# Shaping a minibinder against a Staphylothermus phosphohydrolase

The target is a response regulator receiver modulated metal dependent phosphohydrolase from Staphylothermus, possibly just one domain of it. The site combines strands and loops with a helix near the end of the chain.

Target sequence: MSNNIVMITINDKGYVTPLDKASKIAIYDASKHVVIEELKNPYKEGFWILEEVFDKYDPAIIITGEISEELAYDVEENGVKVYVAKPHKIHDLIRDLFL

Starting binder, 79 residues: NPIEGETPEERERREFLAEMREIAREIIIRRVKEGGESAEEVRDDILAYFREQVPPGDEDLFNTLEILLDLLMLEVLGQ

Predicted starting complex, target first:
Amino acid sequence: MSNNIVMITINDKGYVTPLDKASKIAIYDASKHVVIEELKNPYKEGFWILEEVFDKYDPAIIITGEISEELAYDVEENGVKVYVAKPHKIHDLIRDLFL
Amino acid sequence: NPIEGETPEERERREFLAEMREIAREIIIRRVKEGGESAEEVRDDILAYFREQVPPGDEDLFNTLEILLDLLMLEVLGQ
């Protein structure tokens, strides 16, 4: 079974931003090479709400900014592998990884 | 193959990533898909190779390659 969903935590200007500070989560479908949705990041309302987002989209990975070991561990317990990237614009990140 | 507005540094990065992707793809196909080796073992070998290719201390470039490799393995081996 293929899992092609990549989550990327970003600010309003589209820069990769730490999960606990990002305003949005971009949902990128790697098989279609498109951002299919941008969600308001629910993290500040509670980690359990973010877990519901993981359940809905079943992402293979999340790409974020700086992240504490504790938060990264909590995310990975949900089956989502965490990668930290510098605050690149999301288009540049996608170009690096997929194009 | 320049992209419009791309700096020389950006072109060099893009060309390097493309080269690493092609090398990794060939290894994955040959060793995992055709050869039956463990995906985990081959992944570790490719990462060790990437570590050798990346300038010392450039953790951002190495982390980018790690993400690229995981996604490439999903592409080639997933389904």

Every structure and binding outcome here is a computer prediction, not a measurement.

Initially, the binder's first helix meets target Asp96 and Leu97, while its third lies against target Ile61, Tyr83, Asp96, Leu97 and Phe98. Each variant makes one or two swaps in the baseline, the best binder so far.

## Leu17 to Val

Does changing Leu17 to Val impair binding? Yes, predicted binding is impaired. Leu17, in the first helix, rests against target Asp96. Valine may be too short to do so, but the variant has no reliable placement on the target to confirm this. The baseline stands.

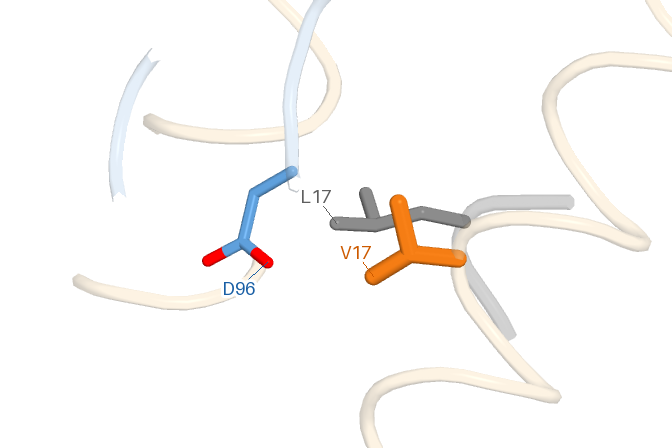
Binder Leu17 to Val near target Asp96, with the old side chain gray, the new one orange and target residues blue. Throughout, dashed lines are the polar contacts of just the one model drawn; the description keeps to bonds found in a majority of the models.

## Ile3 to Arg and Leu71 to Val

What do Ile3 to Arg and Leu71 to Val do to binding? They greatly strengthen predicted binding, and both join the baseline. Loop residue Ile3 has no lasting contact, whereas arginine forms a salt bridge with target Asp96 and lies against target Arg95 despite their like charges. In the third helix, Val71 keeps target Phe98 and trades Ile61 and Leu97 for Val6.

The binder also shifts. Its Arg13 and Leu17 lose their hold on target Asp96, while its Arg21 gains a hydrogen bond to the target's Leu99 backbone and its Arg43 gains one to Tyr83. Neither swap can be credited alone.

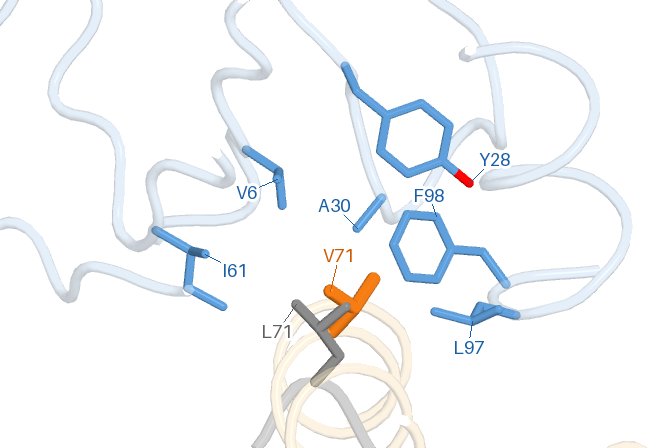
Binder Leu71 to Val among target Val6, Ile61, Leu97 and Phe98.

## Thr64 to Trp

What is Thr64 to Trp likely to do to binding? Likely nothing much, by prediction. Threonine in the third helix touches target Leu97, and tryptophan additionally reaches Ala85, His88 and Leu93. There seems to be room for bulk but no reward for it, and Thr64 stays.

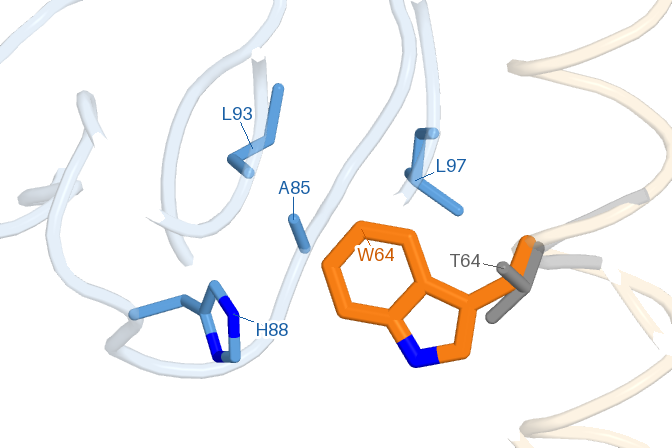
Binder Thr64 to Trp beside target Ala85, His88, Leu93 and Leu97.

## Arg21 to Phe and Asp70 to Gly

What is the binding outcome of Arg21 to Phe with Asp70 to Gly? A large predicted reduction, so neither is kept. Arg21, in the first helix, hydrogen-bonds to the backbone of target Leu97 and Leu99. Phenylalanine packs against Leu97 and Phe98 but cannot make those bonds. In the third helix, glycine loses Asp70's hydrogen bond to target Tyr83. Either loss could contribute.

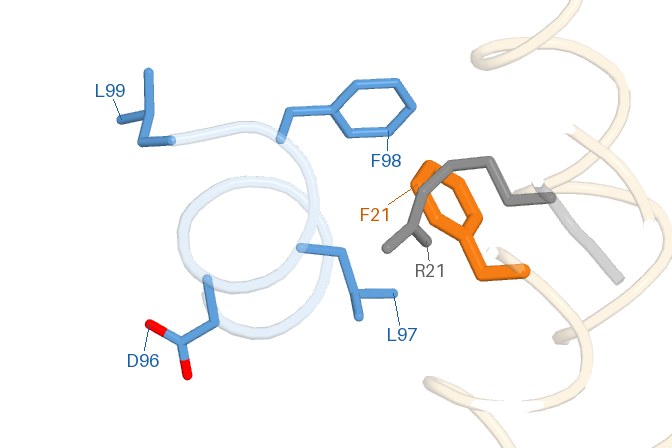
Binder Arg21 to Phe beside target Asp96, Leu97, Phe98 and Leu99.

## Gly78 to Ser

Does Gly78 to Ser impair binding? No, it improves predicted binding and enters the baseline. At the end of the third helix, glycine grazes target Ser2, and serine just brushes Asn4 and Ser31. Such faint contacts do not explain the gain.

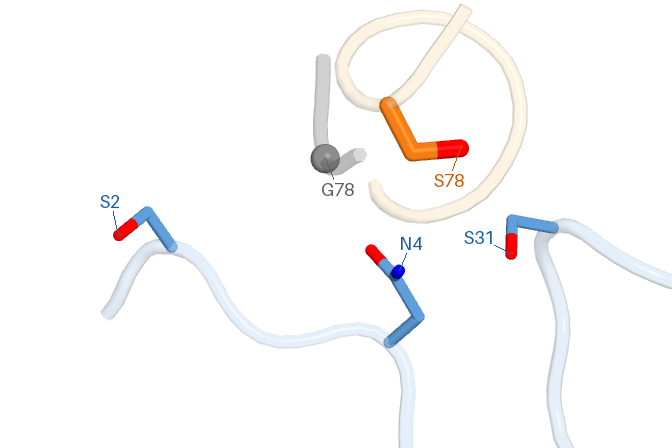
Binder Gly78 to Ser near target Ser2, Asn4 and Ser31.

## Arg21 to Leu

What does Arg21 to Leu do to binding? It sharply weakens predicted binding, and Arg21 stays. The bonds to the target's Leu97 and Leu99 backbone vanish, leucine finds no stable partner, and several third-helix contacts go too. This single swap suggests that arginine anchors the binder by donating hydrogen bonds to carbonyls at the target's chain end.

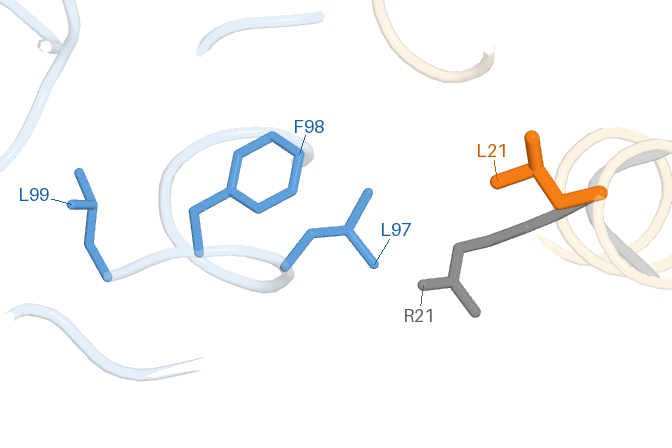
Binder Arg21 to Leu near target Leu97, Phe98 and Leu99.

## Arg14 to Glu and Leu74 to Phe

What are Arg14 to Glu and Leu74 to Phe likely to do to binding? Likely diminish it greatly, and the model cannot place this variant with confidence. Arg14, in the first helix, skims target Asp96, which could repel glutamate. Leu74, in the third, sits against target Ala60 and Ile61, where a ring might not fit. Both swaps are dropped.

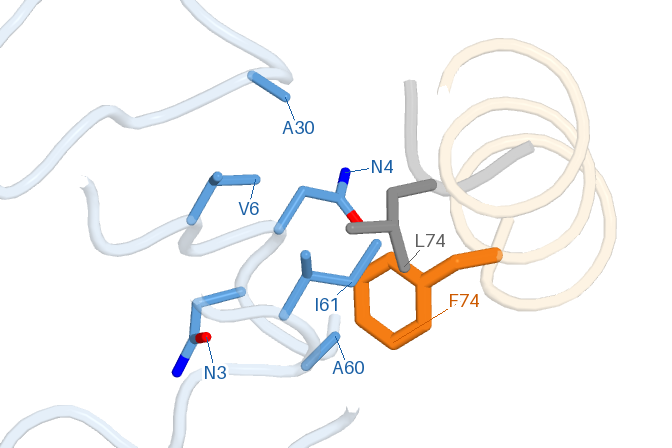
Binder Leu74 to Phe near target Asn4, Val6, Ala60 and Ile61.

## Arg3 to Glu and Leu74 to Met

What is the binding outcome of Arg3 to Glu with Leu74 to Met? A steep predicted reduction, leaving the baseline unchanged. Glutamate loses the salt bridge with target Asp96 and the contact with Arg95. Methionine retains target Ala60 and Ile61 and adds Asn4 and Val6. The charge reversal is a plausible cause, though it is not tested alone.

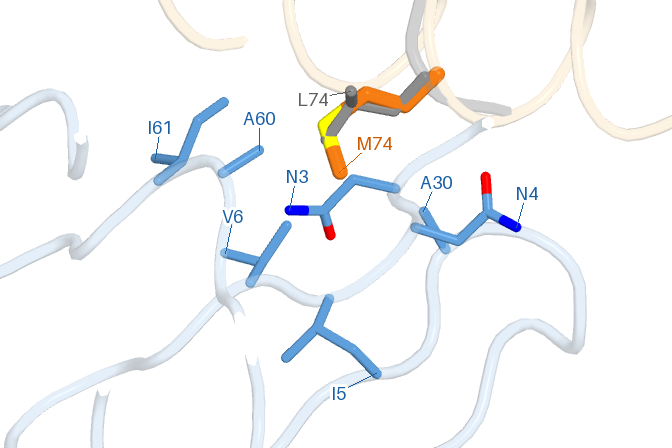
Binder Leu74 to Met among target Asn4, Val6, Ala60 and Ile61.

## Asp70 to Glu

Does Asp70 to Glu impair binding? No, predicted binding is left intact. Both acids pack against target Tyr83 and hydrogen-bond to it, although binder Glu66 loses its own bond to that tyrosine. The extra length appears tolerable, but Asp70 stays.

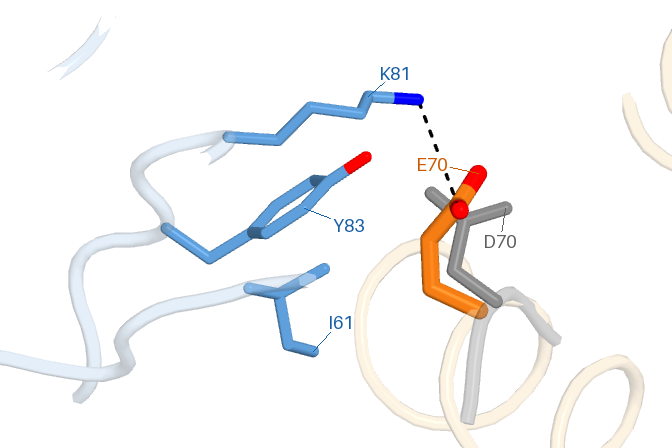
Binder Asp70 to Glu near target Ile61, Lys81 and Tyr83.

## Asp60 to Glu

What does Asp60 to Glu do to binding? Nothing notable; predicted binding holds steady. This third-helix acid forms a salt bridge with target Lys86 at either length, and glutamate adds some packing. Charge probably matters more than reach, and Asp60 remains.

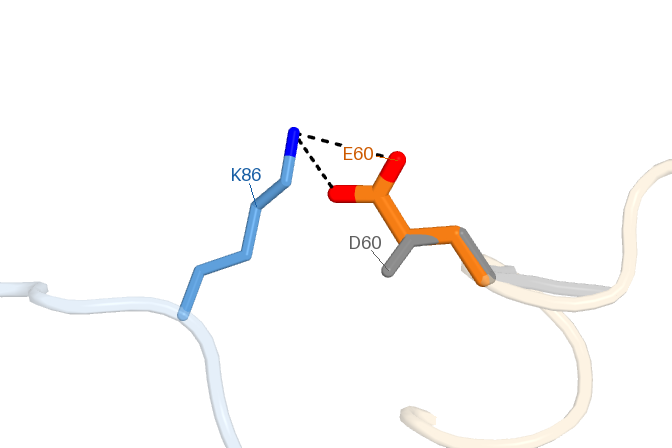
Binder Asp60 to Glu beside target Lys86.

## Arg21 to Met and Val71 to Ile

What are Arg21 to Met and Val71 to Ile likely to do to binding? Likely diminish it severely, according to the model, so neither is kept. Methionine touches target Phe98 but lacks arginine's backbone bonds. Isoleucine keeps target Val6 and exchanges Phe98 for Ile94. Losing Arg21 may be explanation enough, leaving isoleucine's effect uncertain.

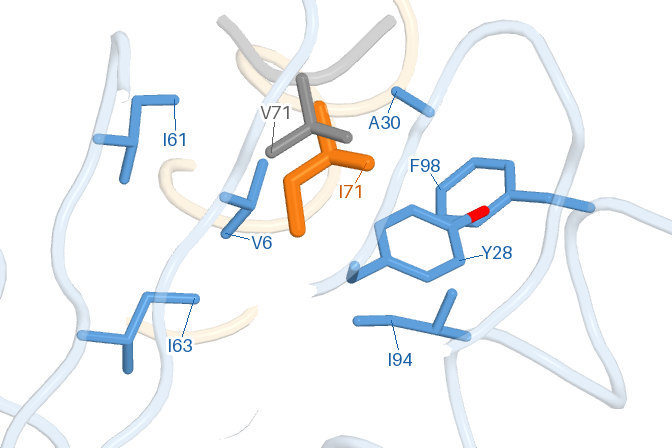
Binder Val71 to Ile among target Val6, Ile61, Ile94 and Phe98.

## Arg43 to Met and Glu75 to Asn

What is the binding outcome of Arg43 to Met with Glu75 to Asn? A large predicted reduction, with no dependable bound arrangement. Arg43, in the second helix, hydrogen-bonds to target Tyr83. Glu75, in the third, lies against target Ala30 and His33 and bonds to the histidine. Methionine cannot replace the first bond, and asparagine may fall short of the second. The baseline stands.

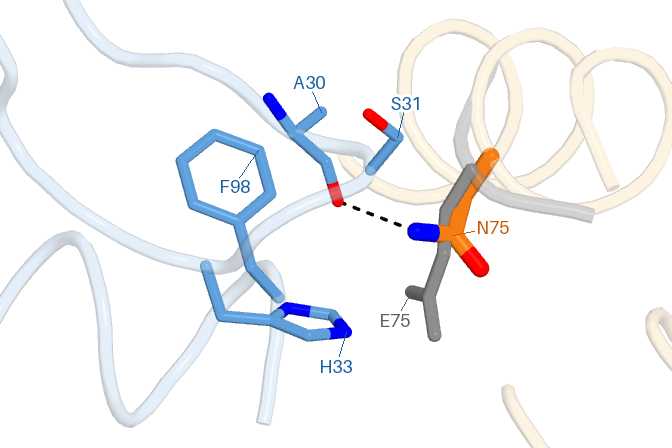
Binder Glu75 to Asn near target Ala30, Ser31, His33 and Phe98.

## Ile67 to Met and Asp70 to Met

Do Ile67 to Met and Asp70 to Met impair binding? Yes, predicted binding is badly impaired, and both are discarded. Ile67, in the third helix, packs against target Ile63, Tyr83 and Phe98, and methionine loses Phe98. Met70 touches target Tyr83 without a hydrogen bond. Binder Arg21 also loses its bond to target Leu97. Hydrophobic character alone seems insufficient here.

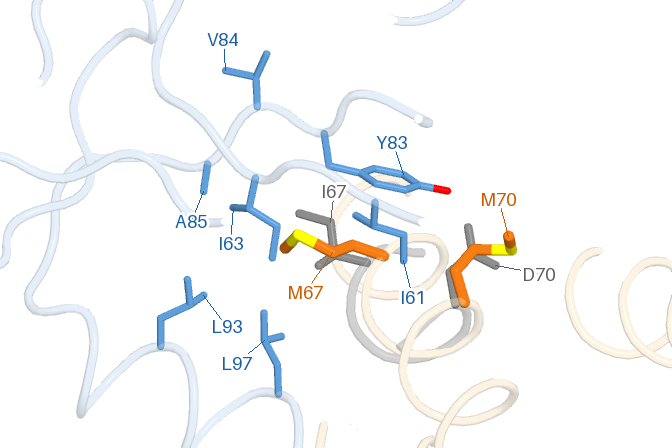
Binder Ile67 to Met and Asp70 to Met near target Ile61, Ile63, Tyr83 and Leu97.

## Thr64 to Ile and Glu66 to Ala

What do Thr64 to Ile and Glu66 to Ala do to binding? Nothing notable in the prediction, so the baseline holds. Isoleucine meets target Leu97 as threonine does. Alanine, also in the third helix, still touches target Tyr83 but gives up glutamate's hydrogen bond. That bond looks dispensable, though new contacts from binder Asn63 and Ile67 may compensate.

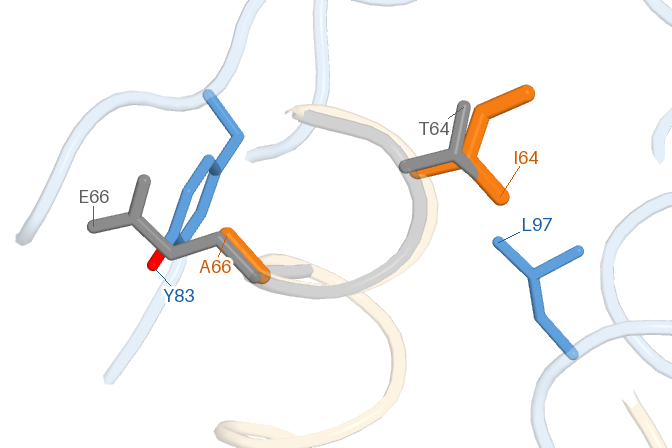
Binder Thr64 to Ile and Glu66 to Ala beside target Tyr83 and Leu97.

## Val71 to Ala and Glu75 to Arg

What are Val71 to Ala and Glu75 to Arg likely to do to binding? Likely diminish it greatly, with the variant's modelled position left in doubt. Alanine may underfill valine's space against target Val6 and Phe98, while arginine reverses the charge beside target His33. Their effects cannot be separated, and neither is kept.

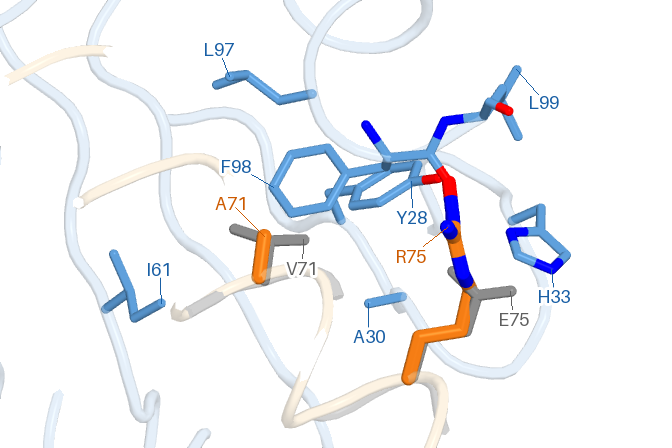
Binder Val71 to Ala and Glu75 to Arg near target Ala30, His33, Ile61 and Phe98.

## Asn63 to His and Glu66 to Gln

What is the binding outcome of Asn63 to His with Glu66 to Gln? A predicted improvement, and both join the baseline. Asn63, in the third helix, has no consistent partner, but histidine packs against target Tyr83 and hydrogen-bonds to the Val84 backbone. Glutamine keeps touching Tyr83 without glutamate's bond. Asn63 makes the Val84 bond in several variants that bring no gain, so the ring's packing may matter, though neither swap is isolated.

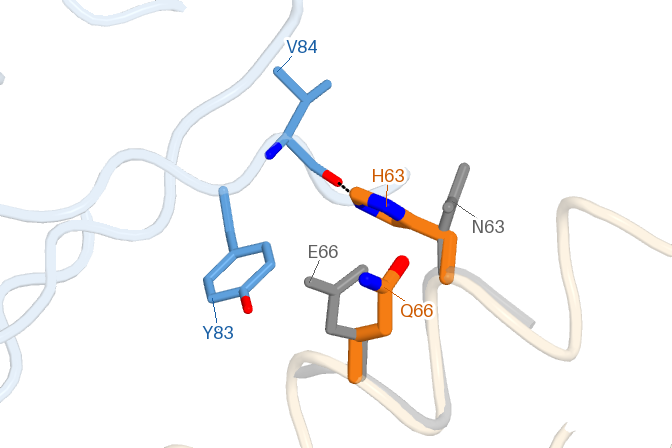
Binder Asn63 to His and Glu66 to Gln beside target Tyr83 and Val84.

## Leu17 to Phe and Arg21 to Leu

Do Leu17 to Phe and Arg21 to Leu impair binding? Yes, predicted binding falls heavily, and neither is kept. Leu17 only skims target Asp96 and Leu97, while phenylalanine reaches Leu93. Leu21 meets target Phe98 but forfeits the backbone bonds to Asp96, Leu97 and Leu99. The new packing apparently cannot replace them.

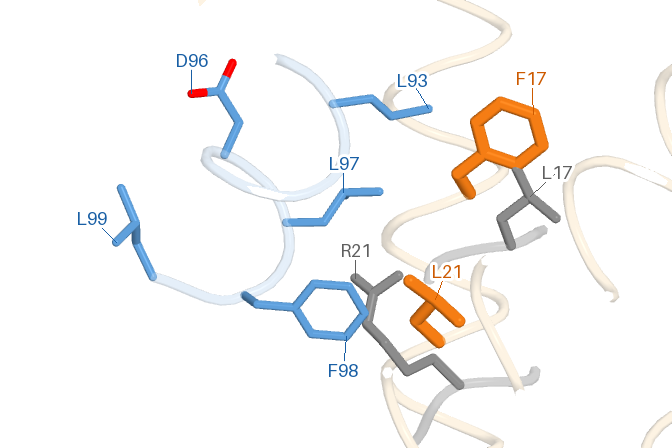
Binder Leu17 to Phe and Arg21 to Leu near target Leu93, Asp96, Leu97, Phe98 and Leu99.

## What this target wants from a binder

The best design carries Ile3 to Arg, Asn63 to His, Glu66 to Gln, Leu71 to Val and Gly78 to Ser. It is predicted to bind far better than the start, through a confidently modelled interface.

Final binder: NPREGETPEERERREFLAEMREIAREIIIRRVKEGGESAEEVRDDILAYFREQVPPGDEDLFHTLQILLDVLMLEVLSQ

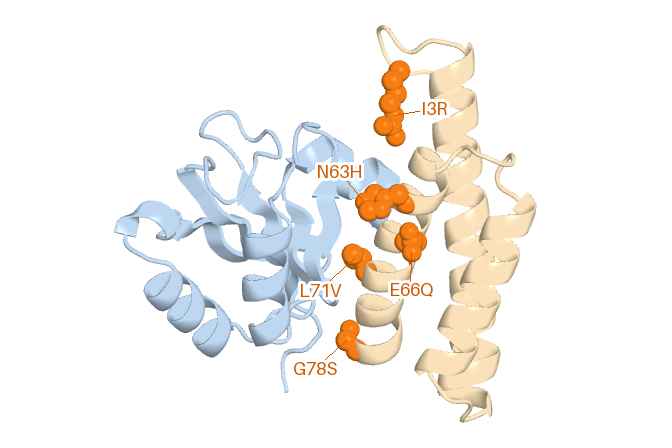
The final complex, with the target pale blue, the binder pale orange and side chains that differ from the start shown as orange spheres.

The predictions favor arginine at binder position 21, bonding to the backbone of target Asp96, Leu97 and Leu99. Every variant with a hydrophobic replacement fares far worse. They also favor Arg3 opposite target Asp96, although that evidence comes from paired swaps.

Along the binder's third helix, the preferred design sets aliphatic Ile67, Val71 and Leu74 against the hydrophobic patch of target Val6, Ile61, Ile63, Leu97 and Phe98. Polar partners flank them: His63, Gln66 and an acid at 70 around target Tyr83, an acid at 60 for target Lys86, and Glu75 for target His33. Position 64 tolerates larger side chains, and Ser78 helps for unclear reasons.

Above all, the predictions argue against trading hydrogen bonds and salt bridges for hydrophobic bulk. Paired swaps also suggest caution about reversing charges at binder positions 3 and 75, or reshaping 67, 71 and 74 further.